The target, a DUF4102 domain-containing protein from Bradyrhizobium: MAVLYERCTRLALPTPPPKFLRKSLRLTEDHLYDAVAMSEDERLARTVVELGDDKSKGLTIRITPHKPIWYIRRKEKTLRLRDVRELSLEDARYVAEQIALGAKRNRDLNDLLHVLLEYIPLPSDGSAFRDRDVEAKLDHVLACRDGA

The starting minibinder: MSKVFEQLEELIRKIATASPSEREYYKKQFDNLAIDFLMNQIFEPNYSASDIFRSARMIKRMERLVEALAA

Backbone model:
């Protein structure tokens, strides 16, 4: 019972209960700076802060310790993008707009592909075995067509 | 997942043998199916960012082939 005894006898500052603070506002570059500062503030270590952009439906900064991350939220689902230090407000709004357009009638495959390929974190491993097969097929067809 | 990619491959085969007017029809079907698949992946909790990226890369390669066949 050493672990239990240690917990019982340790004088520690009260750990604040987990909190969720959620606000919607017109984001500015200053709010991105504030999000970075909040992510490093030890007083907020037990708090998840979410700042929704009222200009771009679903676009949110989720702030956890050391992680001020852009997310796209739709209902109960989320898509994690990049850190606010790696993706500007203008680009984050563009991504949110293009994803919203993908759900609409007048949509463009190339625009959606561009957003996904540029702004989704790259795989760290080379485990895309199926991707290799597709690339080989494409290279062969293009070589044959060009008379290579 | 493999079913959607089989459908996309079938559309590519149809584009490869189609008349110019038929190619535009099949290309539109390709685009719609690809977009619907990607949108479903984006918001499905079971797909990781890596899965979405790999699917987008795969579909981009297919799209390049579609453009080459339609040229």
């Amino acid at each position: 019972m050493a672990v239990l005894y240690e917990r019982c006898t340790r004088l520690a500052l009260p750990t604040p209960p987990p909190k969720f603070l959620r606000k919607s506002l017109r984001l500015t570059e200053d709010h991105l700076y504030d999000a970075v500062a909040m992510s490093e503030d030890e007083r907020l270590a037990r708090t998840v802060v979410e700042l929704g952009d009222d200009k771009s439906k679903g676009l949110t900064i989720r702030i956890t310790p050391h992680k001020p991350i852009w997310y796209i939220r739709r209902k109960e689902k989320t898509l994690r993008l990049r850190d606010v230090r790696e993706l500007s407000l203008e680009d984050a709004r563009y991504v949110a707009e293009q994803i919203a357009l993908g759900a609409k009638r007048n949509r463009d495959l190339n625009d959606l592909l561009h957003v996904l390929l540029e702004y989704i974190p790259l795989p760290s491993d080379g485990s895309a075995f199926r991707d290799r097969d597709v690339e080989a097929k494409l290279d062969h067809v293009l070589a044959c067509r060009d008379g290579a | 997942m493999s079913k959607v990619f089989e459908q996309l491959e079938e559309l590519i085969r149809k584009i490869a043998t189609a008349s110019p007017s038929e190619r535009e029809y099949y290309k539109k079907q390709f685009d719609n199916l690809a977009i619907d698949f990607l949108m479903n992946q984006i918001f499905e909790p079971n797909y990781s960012a890596s899965d979405i990226f790999r699917s987008a890369r795969m579909i981009k390669r297919m799209e390049r082939l579609v453009e080459a066949l339609a040229a």

The site centers on a hydrophobic helical surface of the target formed by L109, L112, L113, L116 and L117, which binder helices 2 and 3 cover. The binder also reaches target K77 and L79 on a strand, and a helix bearing V134, K137 and L138. Residues numbered up to 71 below are the binder's, and higher numbers are the target's. All structures and outcomes here are a structural model's predictions, plausible but untested by experiment.

## Mutant 1: A49->Q

A49, in binder helix 3, only grazes target I120 and P121. What does a longer, polar glutamine do here?

Prediction: The mutant is expected to be a stronger binder, and it becomes the parent sequence. Q49 rests against target L79 and R80 and hydrogen-bonds to the R80 backbone, while binder I42 loses contact with L79. The added reach probably lets the amide anchor helix 3 to the strand.

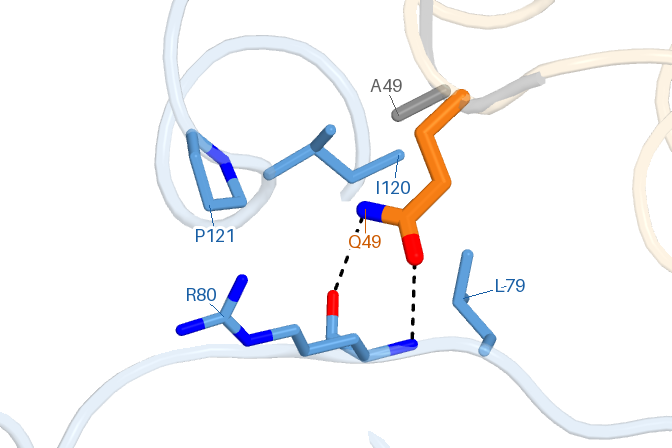
A49->Q, with the old side chain in gray, the new one in orange, and target L79, R80, I120 and P121 in blue. These views use one predicted model apiece and draw its polar contacts as dashes; the text counts only contacts that most of the models share.

## Mutant 2: E63->K

E63, in helix 3, lies against target L109 and hydrogen-bonds to N110. Does reversing its charge matter?

Prediction: Little change is expected, and the parent sequence stays. K63 touches both residues, but the hydrogen bond goes, as do the bond from binder K60 to N110 and the contact of R61 with E135. Packing may matter more than charge here.

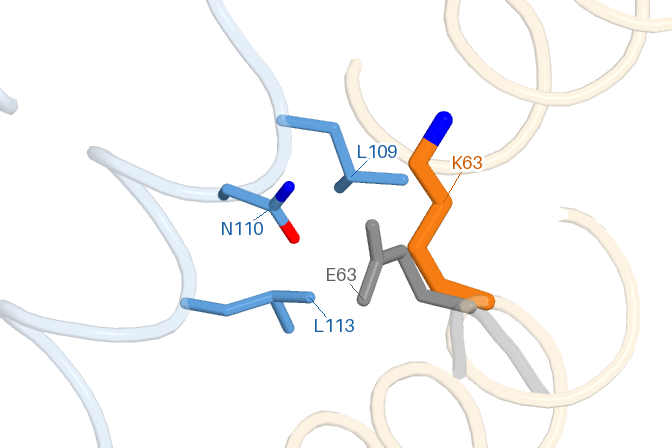
E63->K beside target L109, N110 and L113.

## Mutant 3: F53->H

F53, in helix 3, contacts target L117, L122 and P123. How does a smaller, more polar ring fare?

Prediction: The predicted effect is neutral, so F53 remains. H53 keeps L117 and L122 but not P123, and binder E63 adds packing against N110. Histidine's flat ring seems to cover enough of the same surface.

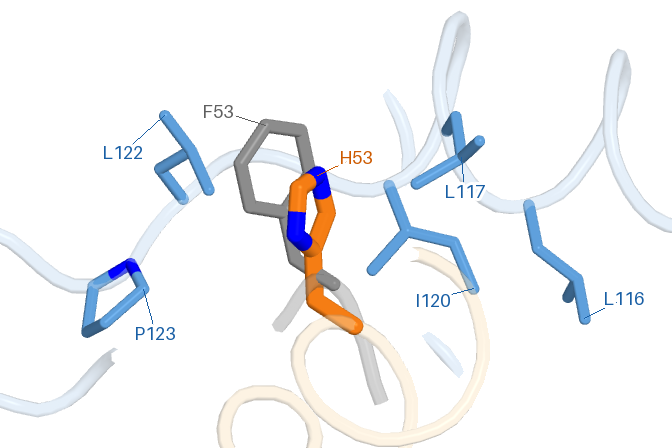
F53->H near target L117, L122 and P123.

## Mutant 4: M1->E/L38->A

M1, at the binder's N-terminus, has no stable target contact, while L38 in helix 2 sits against target L112 and L116. What happens when both change?

Prediction: This is a large predicted loss, and neither mutation is kept. The binder can no longer be placed reliably on the target. Lost hydrophobic packing at position 38 is the likelier cause, though the two mutations are not tested separately.

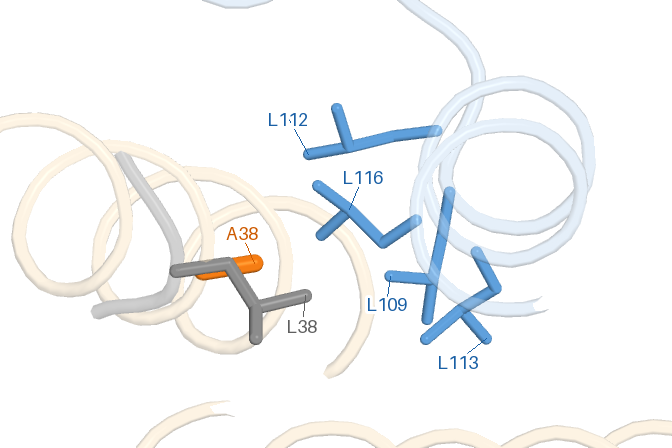
L38->A laid onto the parent's pose, with target L109, L112, L113 and L116.

## Mutant 5: Q49->R

Q49, in helix 3, meets target L79 and R80 and bonds to the R80 backbone. What follows from putting arginine here?

Prediction: A much weaker binder is expected, so Q49 stays. No dependable binding arrangement emerges. Arginine may be too long for this spot, or its positive charge may be repelled by target R80.

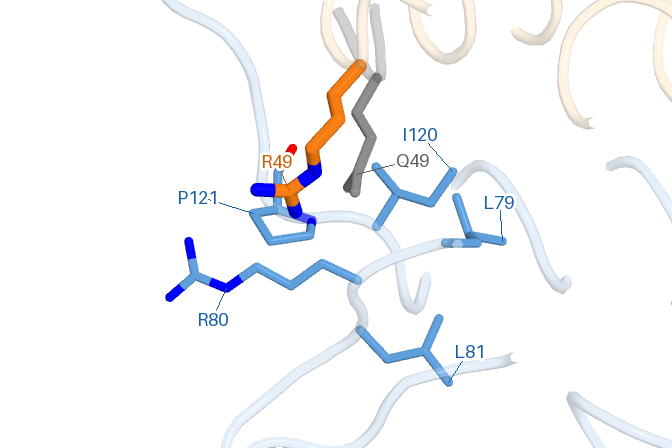
Q49->R laid onto the parent's pose, with target L79, R80 and I120.

## Mutant 6: I35->W

I35, in helix 2, nestles among target G102, R107, L109 and L112. What does tryptophan's bulk do?

Prediction: Modelled binding is about the same, and I35 is retained. W35 touches the same residues. Binder I42 gains contact with I99 and a backbone hydrogen bond to K77, while M39 leaves G102 and A103, and F53 leaves P123. These shifts may cancel out.

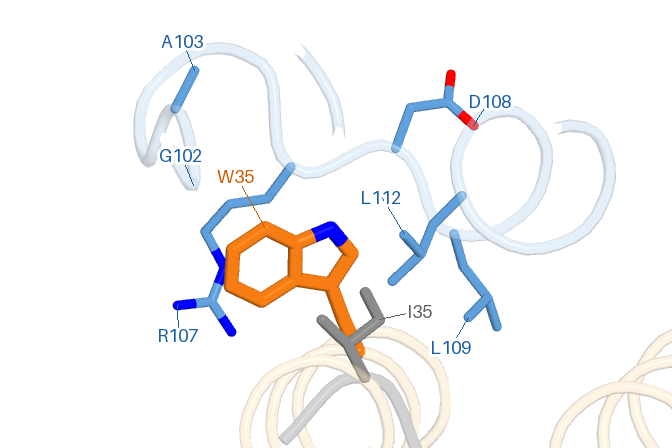
I35->W among target G102, R107, L109 and L112.

## Mutant 7: A68->D

A68, late in helix 3, makes a backbone hydrogen bond to target R145. How does an acidic side chain fare here?

Prediction: Neither gain nor loss is expected, and the parent sequence stands. D68 forms no salt bridge or other lasting target contact. The original hydrogen bond apparently contributes little.

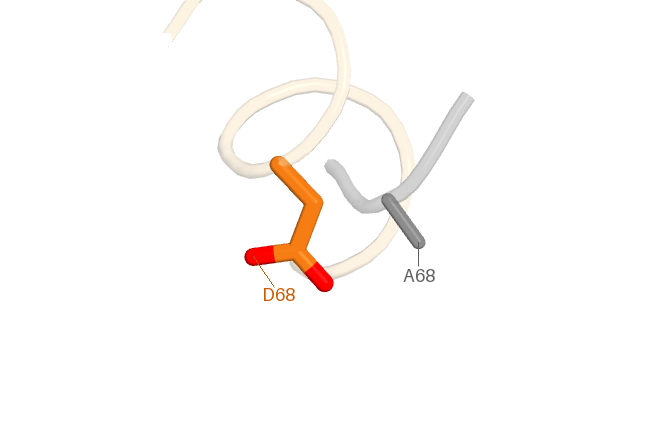
A68->D, with no target residue close enough to draw.

## Mutant 8: F43->T

F43, at the end of helix 2, leans on target R74 and I99. What comes of trading its ring for a small, polar threonine?

Prediction: The predicted effect is positive, and T43 joins the parent sequence. It only brushes R74 and K77, while binder I42 now lies against R74. The contacts alone do not explain the gain, though a bulky ring may sit awkwardly beside these charged residues.

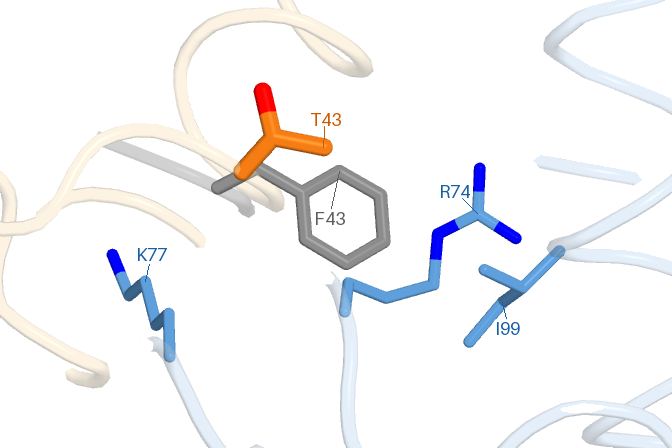
F43->T beside target R74, K77 and I99.

## Mutant 9: I35->N/I59->Y

I35 in helix 2 touches target G102, R107, D108, L109 and L112, and I59 in helix 3 touches L109 and L113. What if the first turns polar and the second aromatic?

Prediction: The pair is expected to hurt badly and is dropped. The binder's placement becomes uncertain. Asparagine may bury a polar group among leucines, or tyrosine may crowd them, but neither mutation can be singled out.

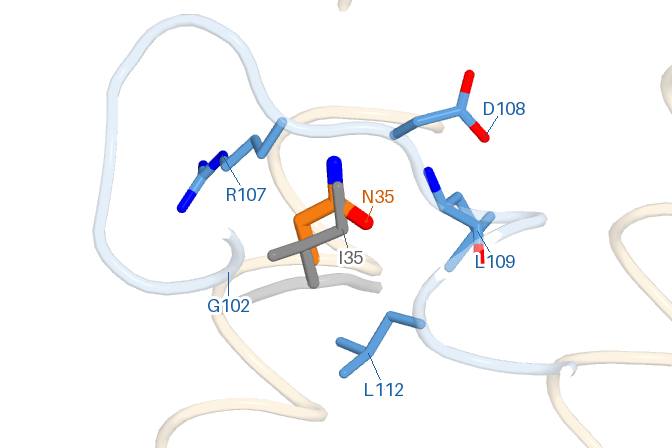
I35->N laid onto the parent's pose, with target G102, R107, L109 and L112.

## Mutant 10: R57->K

R57, in helix 3, contacts target L117 and forms a salt bridge with D131. Does the choice of basic residue matter?

Prediction: The expected effect is negligible, and R57 stays. K57 keeps L117 but loses the salt bridge, and binder R61 parts from E135. This suggests that the bridge is dispensable.

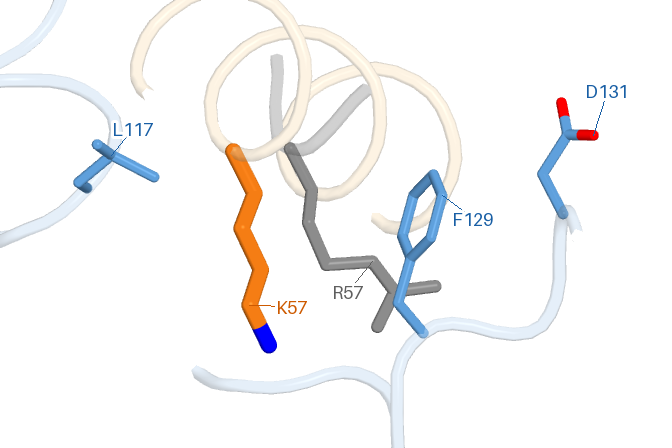
R57->K near target L117, F129 and D131.

## Mutant 11: L38->N

L38, in helix 2, presses against target L112 and L116. What does a polar side chain of similar size do?

Prediction: The predicted effect is strongly negative, so L38 remains. The model finds no convincing complex. An amide facing these leucines probably gives up water without gaining hydrogen-bond partners, and it cannot replace leucine's hydrophobic packing.

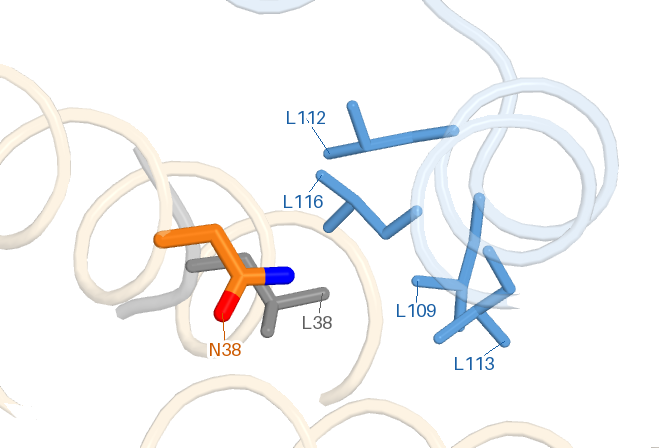
L38->N laid onto the parent's pose, with target L109, L112, L113 and L116.

## Mutant 12: L69->I

L69, near the end of helix 3, rests on target R145. What changes with its beta-branched isomer?

Prediction: Predicted binding holds level, and the mutation is not adopted. I69 has no consistent target contact, and binder R57 and K60 lose their polar links to D131 and N110, respectively. As with position 68, this end of the helix seems to carry little load.

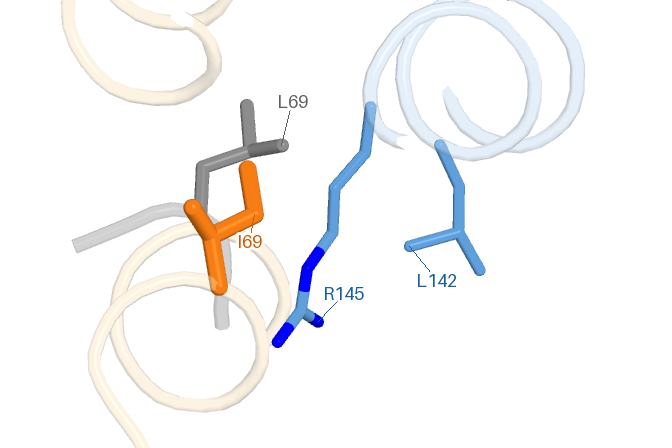
L69->I near target L142 and R145.

## Mutant 13: A56->P

A56, within helix 3, tucks against target L116 and L117. How does proline fare in its place?

Prediction: A far weaker binder is expected, and A56 is kept. The bound position cannot be modelled with confidence. Proline lacks the backbone NH that a helix uses for hydrogen bonding, so it probably distorts helix 3 where it meets the target.

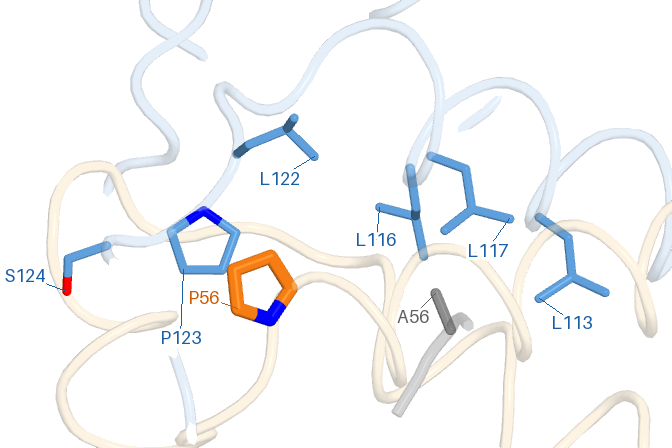
A56->P laid onto the parent's pose, with target L113, L116 and L117.

## Mutant 14: E9->I/D31->G

E9 in helix 1, initially salt-bridged to target K137, only skims it in the parent sequence. D31 in helix 2 lies against target L109. What does replacing both acids do?

Prediction: This is a predicted gain, and both mutations carry forward. I9 packs against V134 and K137, as binder M1 now does, while G31 scarcely reaches L109. Binder R54 gains a salt bridge to D125, and R57 loses its bridge to D131. New hydrophobic contact may help, as may removing a charge beside L109, but their shares cannot be separated.

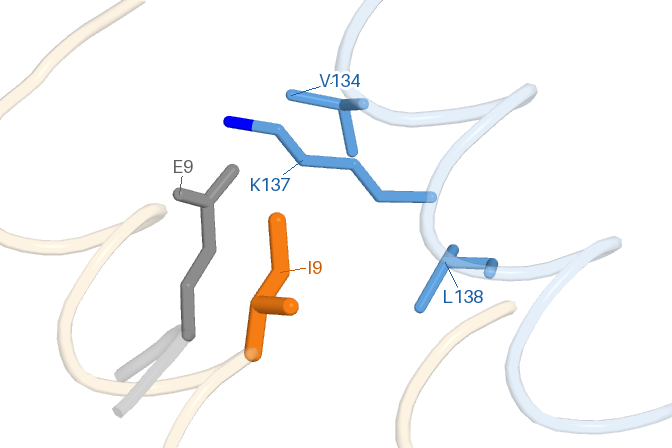
E9->I beside target V134, K137 and L138.

## Mutant 15: R54->L

R54, in helix 3, pairs with target D125 and touches F129. What happens when it becomes hydrophobic?

Prediction: No real change is expected, so R54 stays. L54 contacts A128 and F129, and binder F53 loses P123. Nonpolar packing may offset the missing salt bridge.

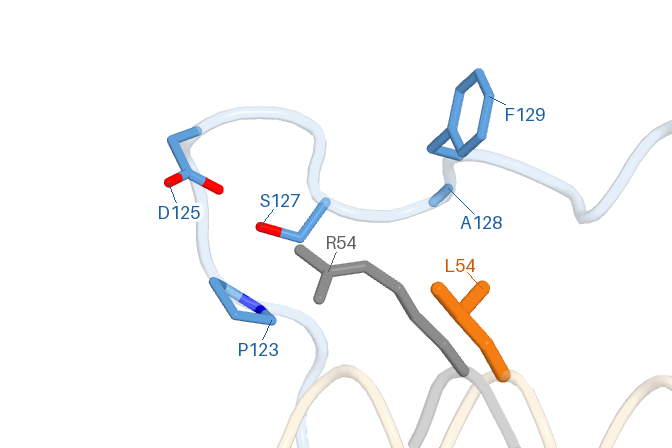
R54->L near target D125, A128 and F129.

## Mutant 16: I12->K/L38->V

I12 in helix 1 lightly touches target L138 and V141, and L38 in helix 2 meets L112 and L116. What is the effect of charging one and shortening the other?

Prediction: The predicted loss is large, and the parent sequence is unchanged. No reliable placement is found. Valine may fall short of the target leucines, in line with the other mutants at position 38, but K12 could also disturb the binder's fold.

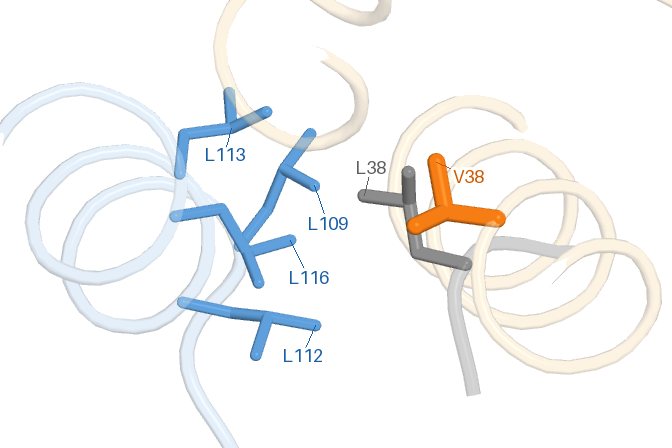
L38->V laid onto the parent's pose, with target L109, L112, L113 and L116.

## The final design and what the target wants

The best design carries E9->I/D31->G/F43->T/A49->Q and is expected to be a much stronger binder than the starting one.

Its sequence: MSKVFEQLIELIRKIATASPSEREYYKKQFGNLAIDFLMNQITEPNYSQSDIFRSARMIKRMERLVEALAA

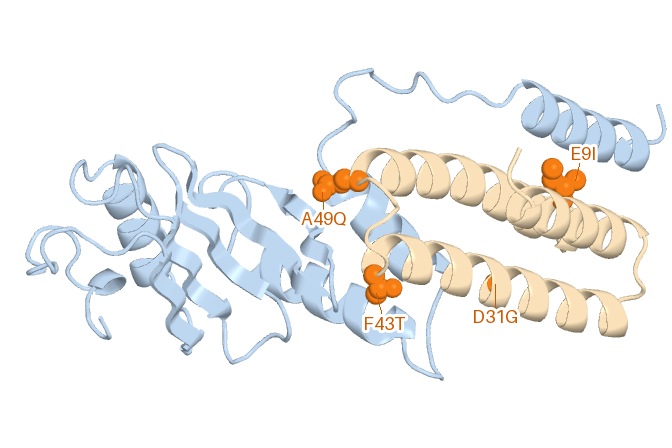
The final complex, with the target in pale blue, the binder in pale orange and the side chains that differ from the start as orange spheres.

The predictions favor a hydrophobic face on binder helices 2 and 3 covering the target's leucines. Leucine at 38 has the clearest support, accompanied by I59, helix-friendly A56 and a nonpolar residue at 35, where isoleucine and tryptophan both serve. Position 53 accepts either ring tried.

Around this core, they favor glutamine at 49 to reach the target R80 backbone, and threonine over phenylalanine at 43. I9 and G31 are favored as a pair. Positions 54, 57, 63, 68 and 69 tolerate the substitutions tried, even when a salt bridge or hydrogen bond is lost.

The predictions argue against asparagine at 38, arginine at 49 and proline at 56. Shortening L38 and combining N35 with Y59 also look unfavorable, though that evidence comes only from double mutants.